Interviewer: The target is an HTH cro/C1-type domain-containing protein: MPVLKTRIHELRKERKMQQSALAELVGVRRETIGNLENGKYNPSLKLAMDIAKVFGKPVEYIFQFEEEEK

The starting nanobody, numbered sequentially like the target, is: EVQLLESGGGEVQPGGSLRLSCAASGFTFSDSFMSWYRQAPGKQREWVSVINDKGVAAYAESVKGRFTISRDNAKNTLYLQMSSLRAEDTAVYYCAKQSVSYYPLSFDSYYYWGQGTLVTVKP

Folding the sequences together gives this model.
């Protein structure tokens, strides 16, 4: 199964932005941002695009899927 | 074509206030996320604040509680109300709109930038 990797934590820390602030900007709960940062689920396209707008980065820069080796 | 024109910069004493404006044209302002960045002499440009299309805002910790971002969609204008200004707030302030491209190899930046407006807080 592909594993979701994100740069959300990195980008948020660069701005000293709390998870709750990002969540409010993109209309989700803080726990959703936490789960995304930990690769726990795939975001909807709308959510991914809104996160990209917050950071001014392409969706593919922020979100990447990687295969885990067995 | 996207145009962003900042104004309202100037010199102020510590503890003073300024309101920056950014006149926007060339895109659907009401649908965009808008940001303020700043660049102090000899430093990298740093994020200050962002406001989404619904008016929800976030701020860098260094300005939280002192700066307020706002937008007037009828006037296509972004604002930054700055108060309790400090010497470390001295910088050129830039209005920014996210640049969107479907051809990623031709982009190094995903923001359009204005020309900047200088804010000087005297020591």
């Amino acid at each position: 199964m592909p594993v979701l990797k994100t740069r959300i934590h990195e980008l948020r820390k660069e701005r000293k932005m709390q998870q709750s602030a990002l969540a409010e900007l993109v209309g989700v709960r803080r726990e959703t941002i936490g789960n995304l940062e930990n690769g726990k689920y795939n975001p909807s396209l709308k959510l991914a695009m809104d996160i990209a707008k917050v950071f001014g980065k392409p969706v593919e820069y922020i979100f990447q899927f990687e295969e885990e080796e067995k | 074509e996207v145009q962003l024109l900042e104004s309202g910069g100037g010199e102020v004493q510590p503890g003073g206030s300024l309101r920056l404006s950014c006149a926007a044209s060339g895109f659907t302002f009401s649908d965009s996320f808008m940001s303020w960045y700043r660049q102090a002499p000899g430093k990298q440009r740093e994020w200050v604040s962002v406001i989404n299309d619904k008016g929800v805002a976030a701020y860098a910790e260094s300005v939280k509680g002192r700066f307020t971002i706002s937008r007037d969609n009828a006037k296509n204008t972004l604002y930054l109300q700055m108060s309790s200004l400090r010497a470390e707030d001295t910088a050129v302030y830039y209005c920014a709109k996210q640049s969107v491209s479907y051809y990623p190899l031709s982009f190094d930046s995903y923001y359009y930038w204005g020309q900047g407006t200088l804010v000087t807080v005297k020591p």

Designer: All structures and binding effects here are computed, not measured.

Interviewer: Binder N52 hydrogen-bonds to the target's L25 backbone, and binder Y110 rests against target P58. What's the predicted effect of N52F/Y110W on binding?

Designer: Strongly negative. No reliable complex emerges, so contacts can't tell us which swap is responsible. The starting design remains the parent, the one we build on.

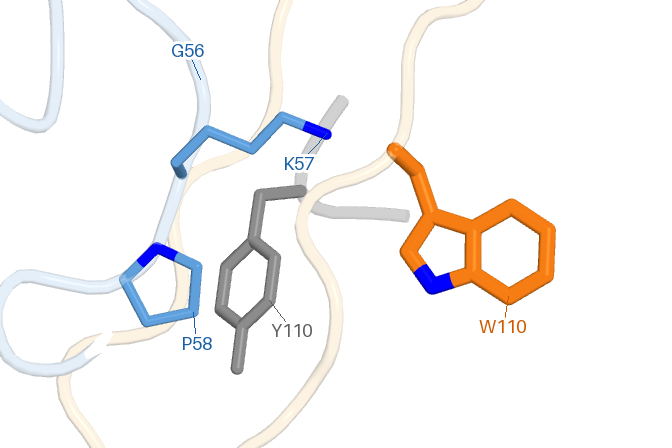
Y110W beside target G56, K57 and P58, with the old side chain gray, the new one orange and target residues blue. In every panel, a dashed line is a polar contact in that particular model; some don't hold up in repeat predictions, and the text doesn't count them.

Interviewer: In the binder's CDR3 loop, S101 and Y102 lack steady contacts, while Y110 meets target P58 and Y111 meets F55 and G56. Does S101K/Y102F/Y110T/Y111F raise, lower or preserve binding?

Designer: It raises predicted binding greatly and becomes the parent. The binder shifts, bringing F102 onto target L45 and V100 onto target M49 and K53. F111 keeps G56, while K101 and T110 have no steady partner. Removing the hydroxyl at 102 may suit that nonpolar patch, though no swap is isolated.

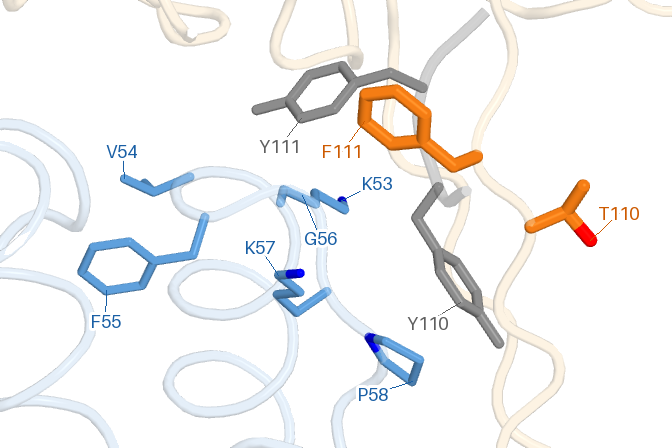
Y111F and Y110T along target residues K53 to P58.

Interviewer: Binder D31 has no steady contact, and N52 bonds to the target's L25 backbone. Should D31E/N52Q bind worse than the parent?

Designer: Yes, far worse in the prediction. Q52 keeps the bond and E31 stays free, but the binder moves, losing Y37's hydrogen bond to target R15 and F33's contact with target D50. Accommodating the longer amide may displace it.

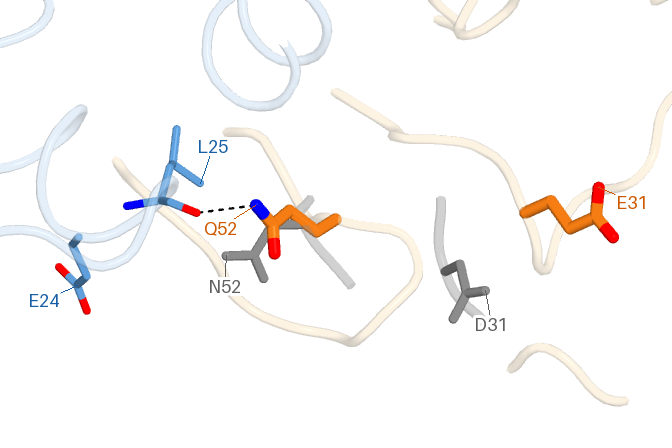
N52Q and D31E, shown with target E24 and L25.

Interviewer: Binder Q98 lies against target K53, G56 and K57 and bonds to the K57 backbone; S99 has no steady partner. How does Q98G/S99A affect recognition?

Designer: Predicted recognition improves, making this the parent. G98 and A99 only graze the target, but the binder resettles. Its K101 forms a backbone-to-backbone hydrogen bond with target V59, F102 reaches V59 and P104 reaches P58, while F107 leaves L45, M49 and V59. A smaller residue at 98 may give the loop room for that pairing.

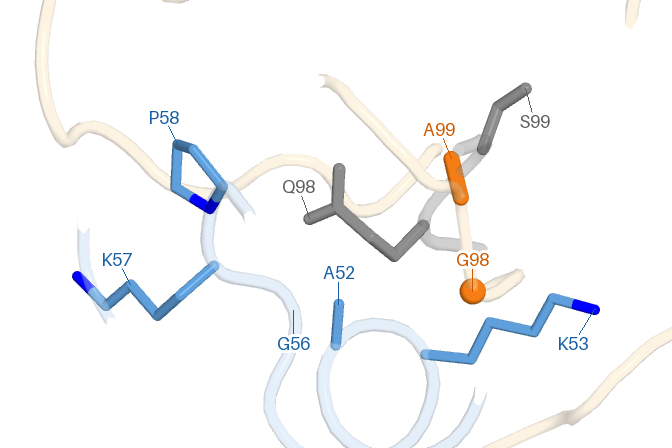
Q98G and S99A near target A52, K53, G56 and K57.

Interviewer: Binder N52 bonds to target L25, and F111 covers target F55 and G56. Does N52S/F111W reduce affinity?

Designer: Yes, predicted affinity falls sharply. S52 touches L25 without the bond, and W111 keeps only G56. Binder residues 107, 109 and 110 lose hydrogen bonds to target G56 and K57. Serine may be too short, and tryptophan may crowd the loop.

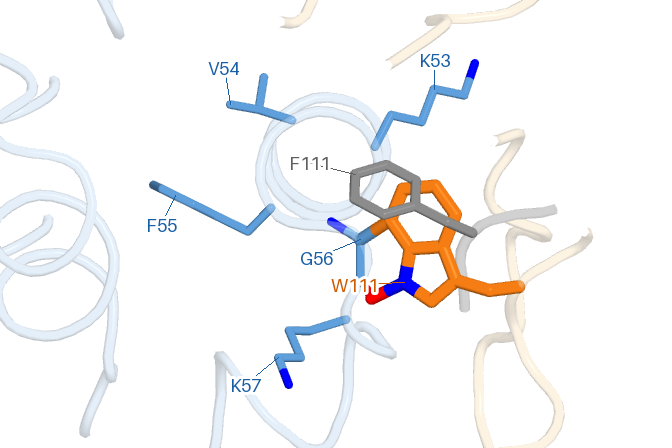
F111W beside target F55 and G56.

Interviewer: Binder F102 sits against target L45, M49 and V59, and F111 against F55 and G56. Is F102Y/F111V expected to increase affinity?

Designer: No, a large decrease is expected. Y102 has no steady contact, V111 loses F55, and the backbone pairing with target V59 goes. Burying a hydroxyl is probably costly, and valine lacks the ring's reach.

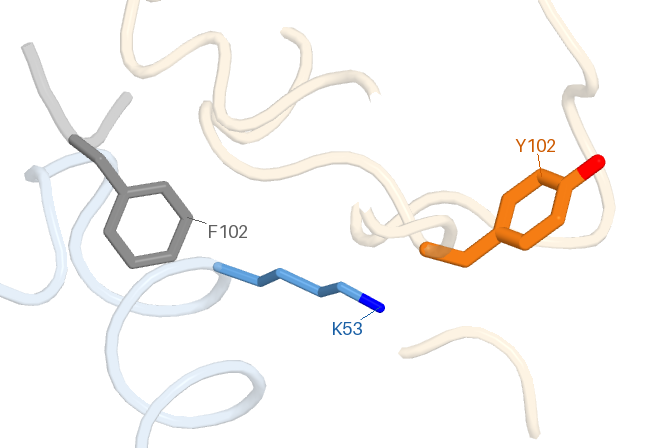
F102Y with target K53, the old binder laid onto the new pose.

Interviewer: Binder F33 contacts target D50, K53 and V54; V100 contacts M49 and K53; F102 contacts L45, M49 and V59; and S106 grazes P58. What's the effect of F33H/V100I/F102H/S106K?

Designer: Strongly negative for predicted binding, with no dependable placement of the binder. Two polar histidines could weaken hydrophobic packing, but that is only a chemical guess.

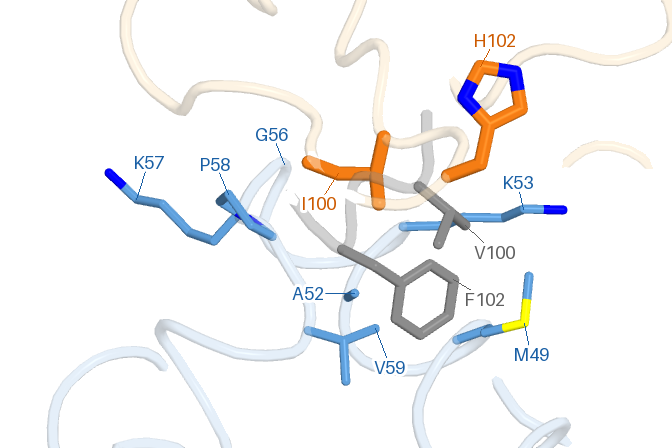
V100I and F102H near target M49, K53 and V59.

Interviewer: Binder L105 has no steady contact, while F107 touches target Y61 and bonds through its backbone to K57. Does L105G/F107R raise, lower or preserve binding?

Designer: It raises predicted binding, and both swaps join the parent. G105 stays free and R107 keeps both contacts. Binder Y103 gains target P58 and a backbone hydrogen bond to E60, while F102 leaves L45 and M49 and P104 leaves P58. Glycine may ease the loop's turn, and arginine may complement the acidic E60 nearby.

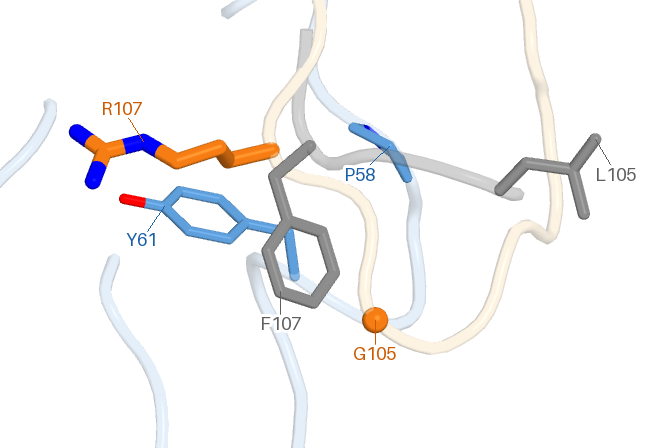
F107R and L105G with target P58 and Y61.

Interviewer: Binder V56 lies on target E24 and L25. G98 brushes target K53, S106 brushes P58 and Y61, and D108 brushes G56 to P58. Should V56I/G98W/S106D/D108V bind worse?

Designer: Yes, it is predicted to bind far worse. I56 keeps its contacts, while D106 and V108 have no steady ones. W98 gains packing on target A52, K53 and G56 and a bond to the K57 backbone, yet the binder shifts and the V59 pairing breaks. Bulk at 98 may buy local contacts at the loop's expense.

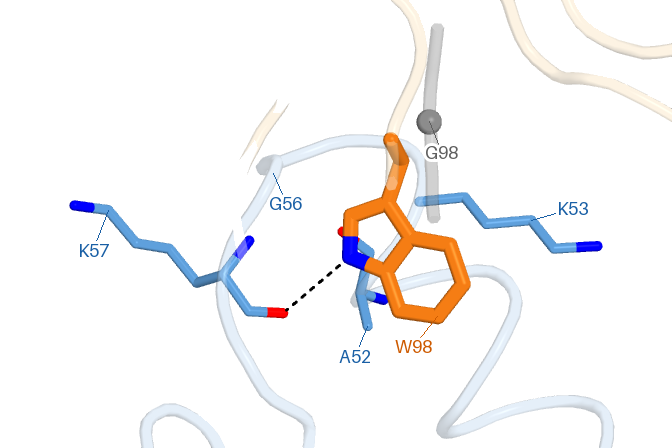
G98W among target A52, K53, G56 and K57.

Interviewer: Binder R107 holds target K57 and Y61. T110 now hydrogen-bonds to the target's G56 and K57 backbones and nestles against K57 and P58. How does R107F/T110R affect recognition?

Designer: Modelled recognition suffers badly. F107 merely skims target L45, R110 has no steady contact, and the V59 pairing disappears. Since an earlier parent tolerated F107, I suspect the loss of threonine's compact, hydrogen-bonding side chain.

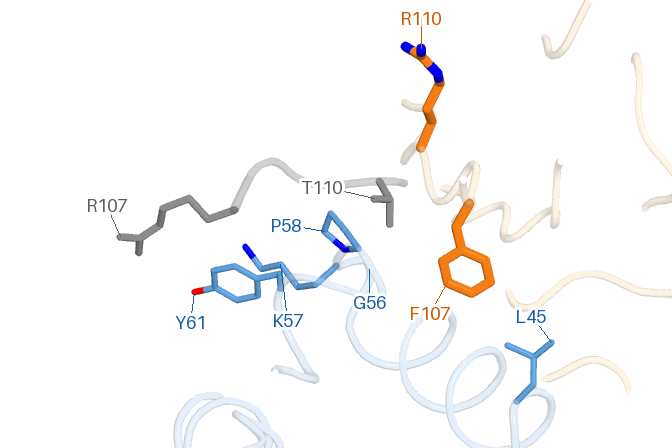
T110R and R107F with target L45, G56, K57, P58 and Y61.

Interviewer: Binder G98 grazes target K53, and F102 rests on V59 and E60. Does restoring the starting residues with G98Q/F102Y reduce affinity?

Designer: Yes, computed affinity drops steeply. Q98 contacts K53, but Y102 only brushes its partners, V100 loses target M49 and K53, and the V59 pairing breaks. Extra bulk at either position may unseat the loop.

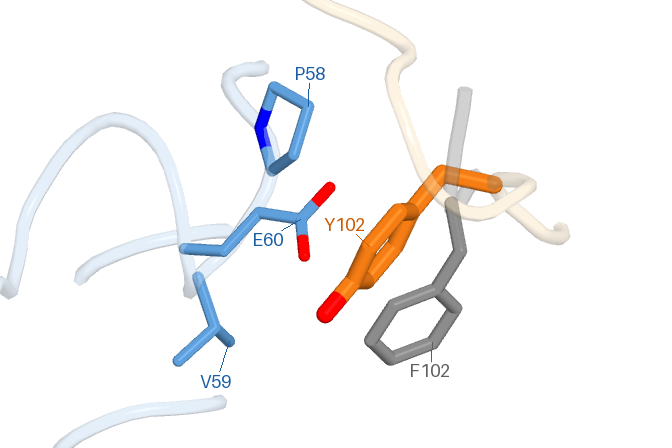
F102Y near target P58, V59 and E60, the old binder laid onto the new pose.

Interviewer: Binder K101 pairs with target V59, P104 touches E60, R107 holds K57 and Y61, and F111 covers F55 and G56. Is K101M/P104Y/R107I/F111Y expected to increase affinity?

Designer: No, a decrease is expected. M101 keeps the pairing, Y104 adds a backbone bond to target E60, and Y111 bonds to the target's V54 backbone, but I107 loses its partners. That loss may outweigh the new bonds, while the surviving pairing may limit the damage.

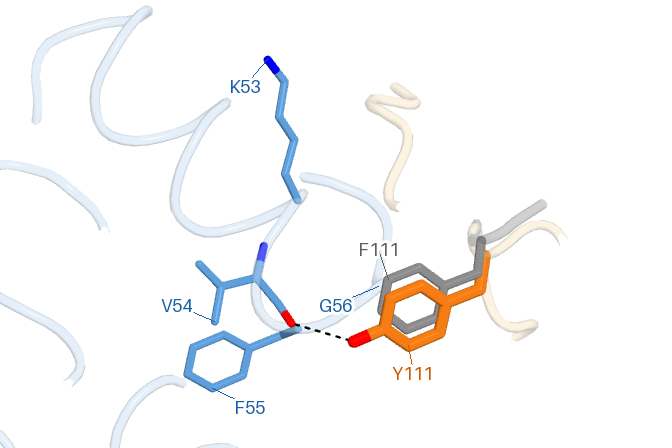
F111Y beside target K53, V54, F55 and G56.

Interviewer: Binder N52 bonds to target L25, K101 pairs with V59, F102 touches V59 and E60, and Y103 holds P58 and E60. What's the effect of N52V/K101A/F102V/Y103N?

Designer: The prediction is strongly negative, with no trustworthy complex to inspect. Removing two rings and a hydrogen-bonding amide plausibly weakens two separate parts of the interface.

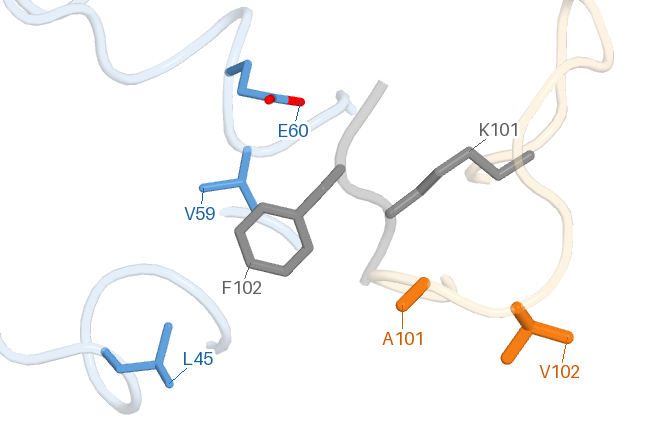
F102V and K101A near target L45, V59 and E60, the variant laid onto the earlier design's pose.

Interviewer: Binder S106 lightly touches target P58 and Y61, and F111 covers F55 and G56. Does S106I/F111W raise, lower or preserve binding?

Designer: It lowers predicted binding greatly. I106 has no steady contact, and W111 bonds to the G56 backbone but leaves F55. Binder V100's packing and the V59 pairing also go. Both variants with W111 lose F55, suggesting the larger ring fits poorly.

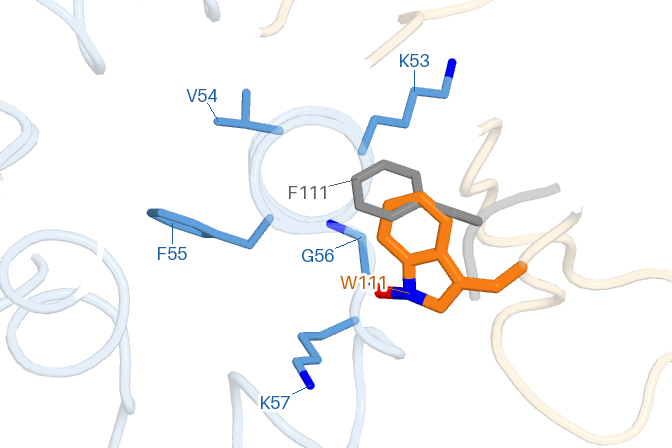
F111W along target residues K53 to K57.

Interviewer: Binder F33 contacts target D50, K53 and V54; A57 grazes L25; F102 meets V59 and E60; and F111 meets F55 and G56. Should F33H/A57I/F102N/F111S bind worse?

Designer: Yes, far worse by prediction, and no convincing binding arrangement appears. Making three phenylalanines polar probably removes too much hydrophobic surface.

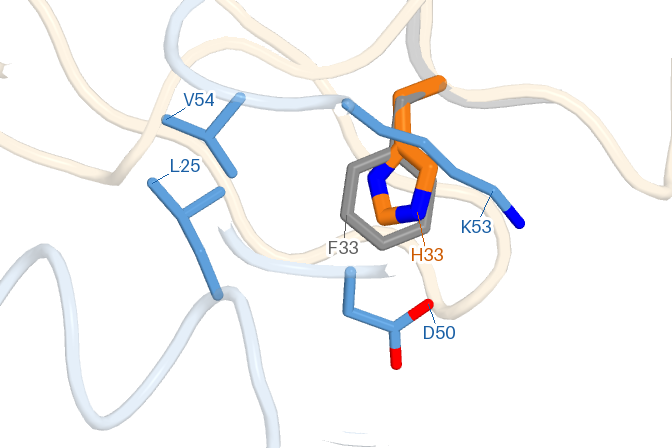
F33H near target D50, K53 and V54, the variant laid onto the earlier design's pose.

Interviewer: Binder V100 meets target M49 and K53, F102 meets V59 and E60, T110 grips G56 to P58, and F111 covers F55 and G56. How does V100L/F102R/T110R/F111L affect recognition?

Designer: Predicted recognition suffers heavily. L100 keeps only K53, R102 moves to P58, R110 just brushes G56, and L111 loses F55. The bonds to target V59 and E60 vanish, suggesting the loop no longer lies closely along that edge.

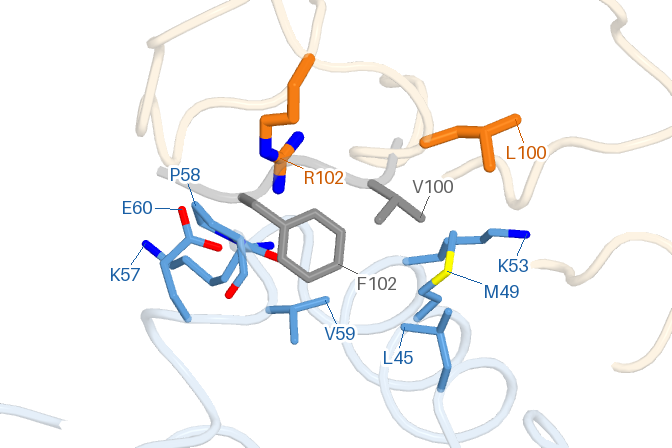
V100L and F102R with target M49, K53, P58, V59 and E60.

Interviewer: Binder F33 and V100 share target K53, with F33 also on D50 and V54, and V100 on M49. Does F33M/V100L reduce affinity?

Designer: Yes, modelled affinity falls a long way. M33 keeps only V54, and although L100 retains both partners, the V59 pairing and packing against target E60 are lost. Both swaps stay hydrophobic, so shape seems to matter too.

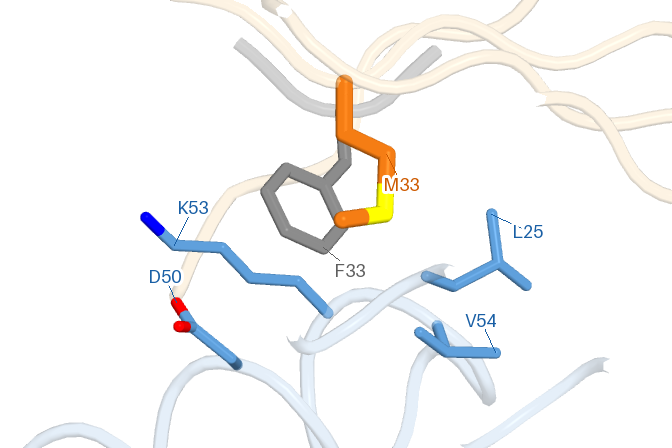
F33M with target L25, D50, K53 and V54.

Interviewer: Binder F33 contacts target D50, K53 and V54, and R107 holds K57 and Y61. D108 skims target G56 to P58, which T110 grips. Is F33D/R107F/D108E/T110H expected to increase affinity?

Designer: No, a large decrease is expected. The binder's placement is too uncertain to read contacts from, though aspartate at 33 would remove a ring and might repel target D50.

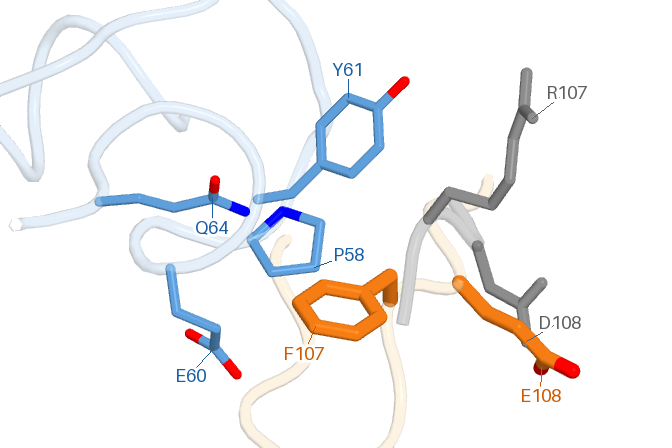
R107F and D108E near target P58, E60, Y61 and Q64.

Interviewer: Binder V56 lies on target E24 and L25, A99 grazes A52 and K53, F102 meets V59 and E60, and T110 grips G56 to P58. What's the effect of V56D/A99V/F102W/T110Q?

Designer: Strongly negative for predicted binding, without a credible complex to explain why. Aspartate might repel target E24, and the three larger side chains might crowd CDR3.

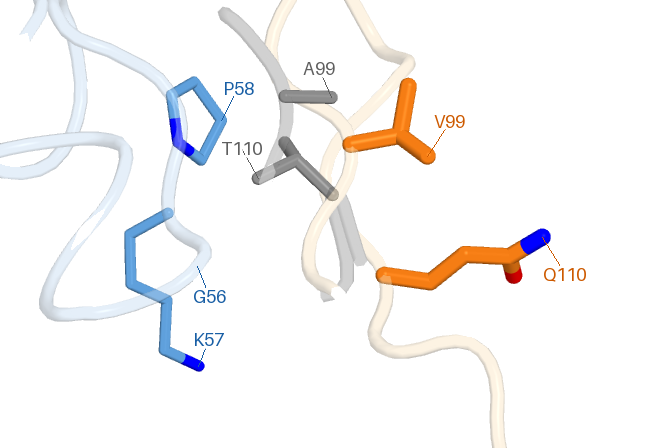
T110Q and A99V beside target G56, K57 and P58.

Interviewer: Which design comes out best overall?

Designer: The one carrying Q98G/S99A/S101K/Y102F/L105G/F107R/Y110T/Y111F. It has a confidently modelled interface and is predicted to bind far better than the start. Its sequence is: EVQLLESGGGEVQPGGSLRLSCAASGFTFSDSFMSWYRQAPGKQREWVSVINDKGVAAYAESVKGRFTISRDNAKNTLYLQMSSLRAEDTAVYYCAKGAVKFYPGSRDSTFYWGQGTLVTVKP

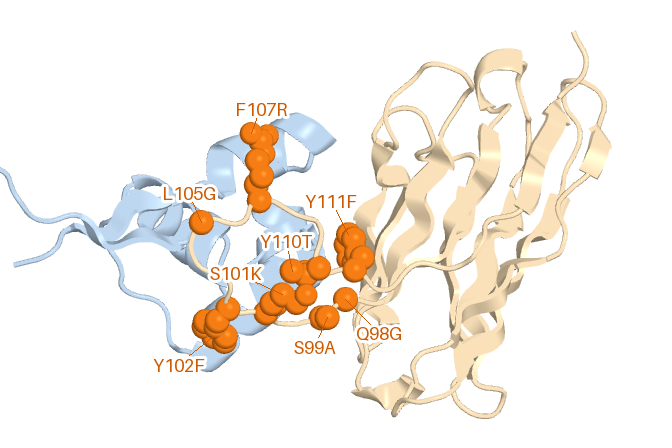
The whole final complex, with the target pale blue, the binder pale orange and side chains that differ from the start as orange spheres.

Interviewer: What does this target want from a binder?

Designer: The predictions favor keeping the original contacts outside CDR3. Binder F33 lays an aromatic ring on target D50, K53 and V54, and framework Y37 and W47 hold target R15, with W47 also on M17. Small hydrophobic side chains at binder 50, 56 and 58 surround target L25, whose backbone takes a hydrogen bond from N52's short amide.

They also favor a CDR3 that follows target G56 to Y61, hydrogen-bonding through its own backbone at 101, 103, 107 and 110. That goes with small residues at binder 98, 99 and 105, valine at 100, phenylalanines at 102 and 111, arginine at 107 and threonine at 110.

They disfavor bulk at 98 or 110, tryptophan at 111, replacing N52, and polar substitutes for the interface phenylalanines. Every variant combines swaps, so these preferences are inferences, but in these models a new local contact never makes up for losing the backbone pairing with target V59.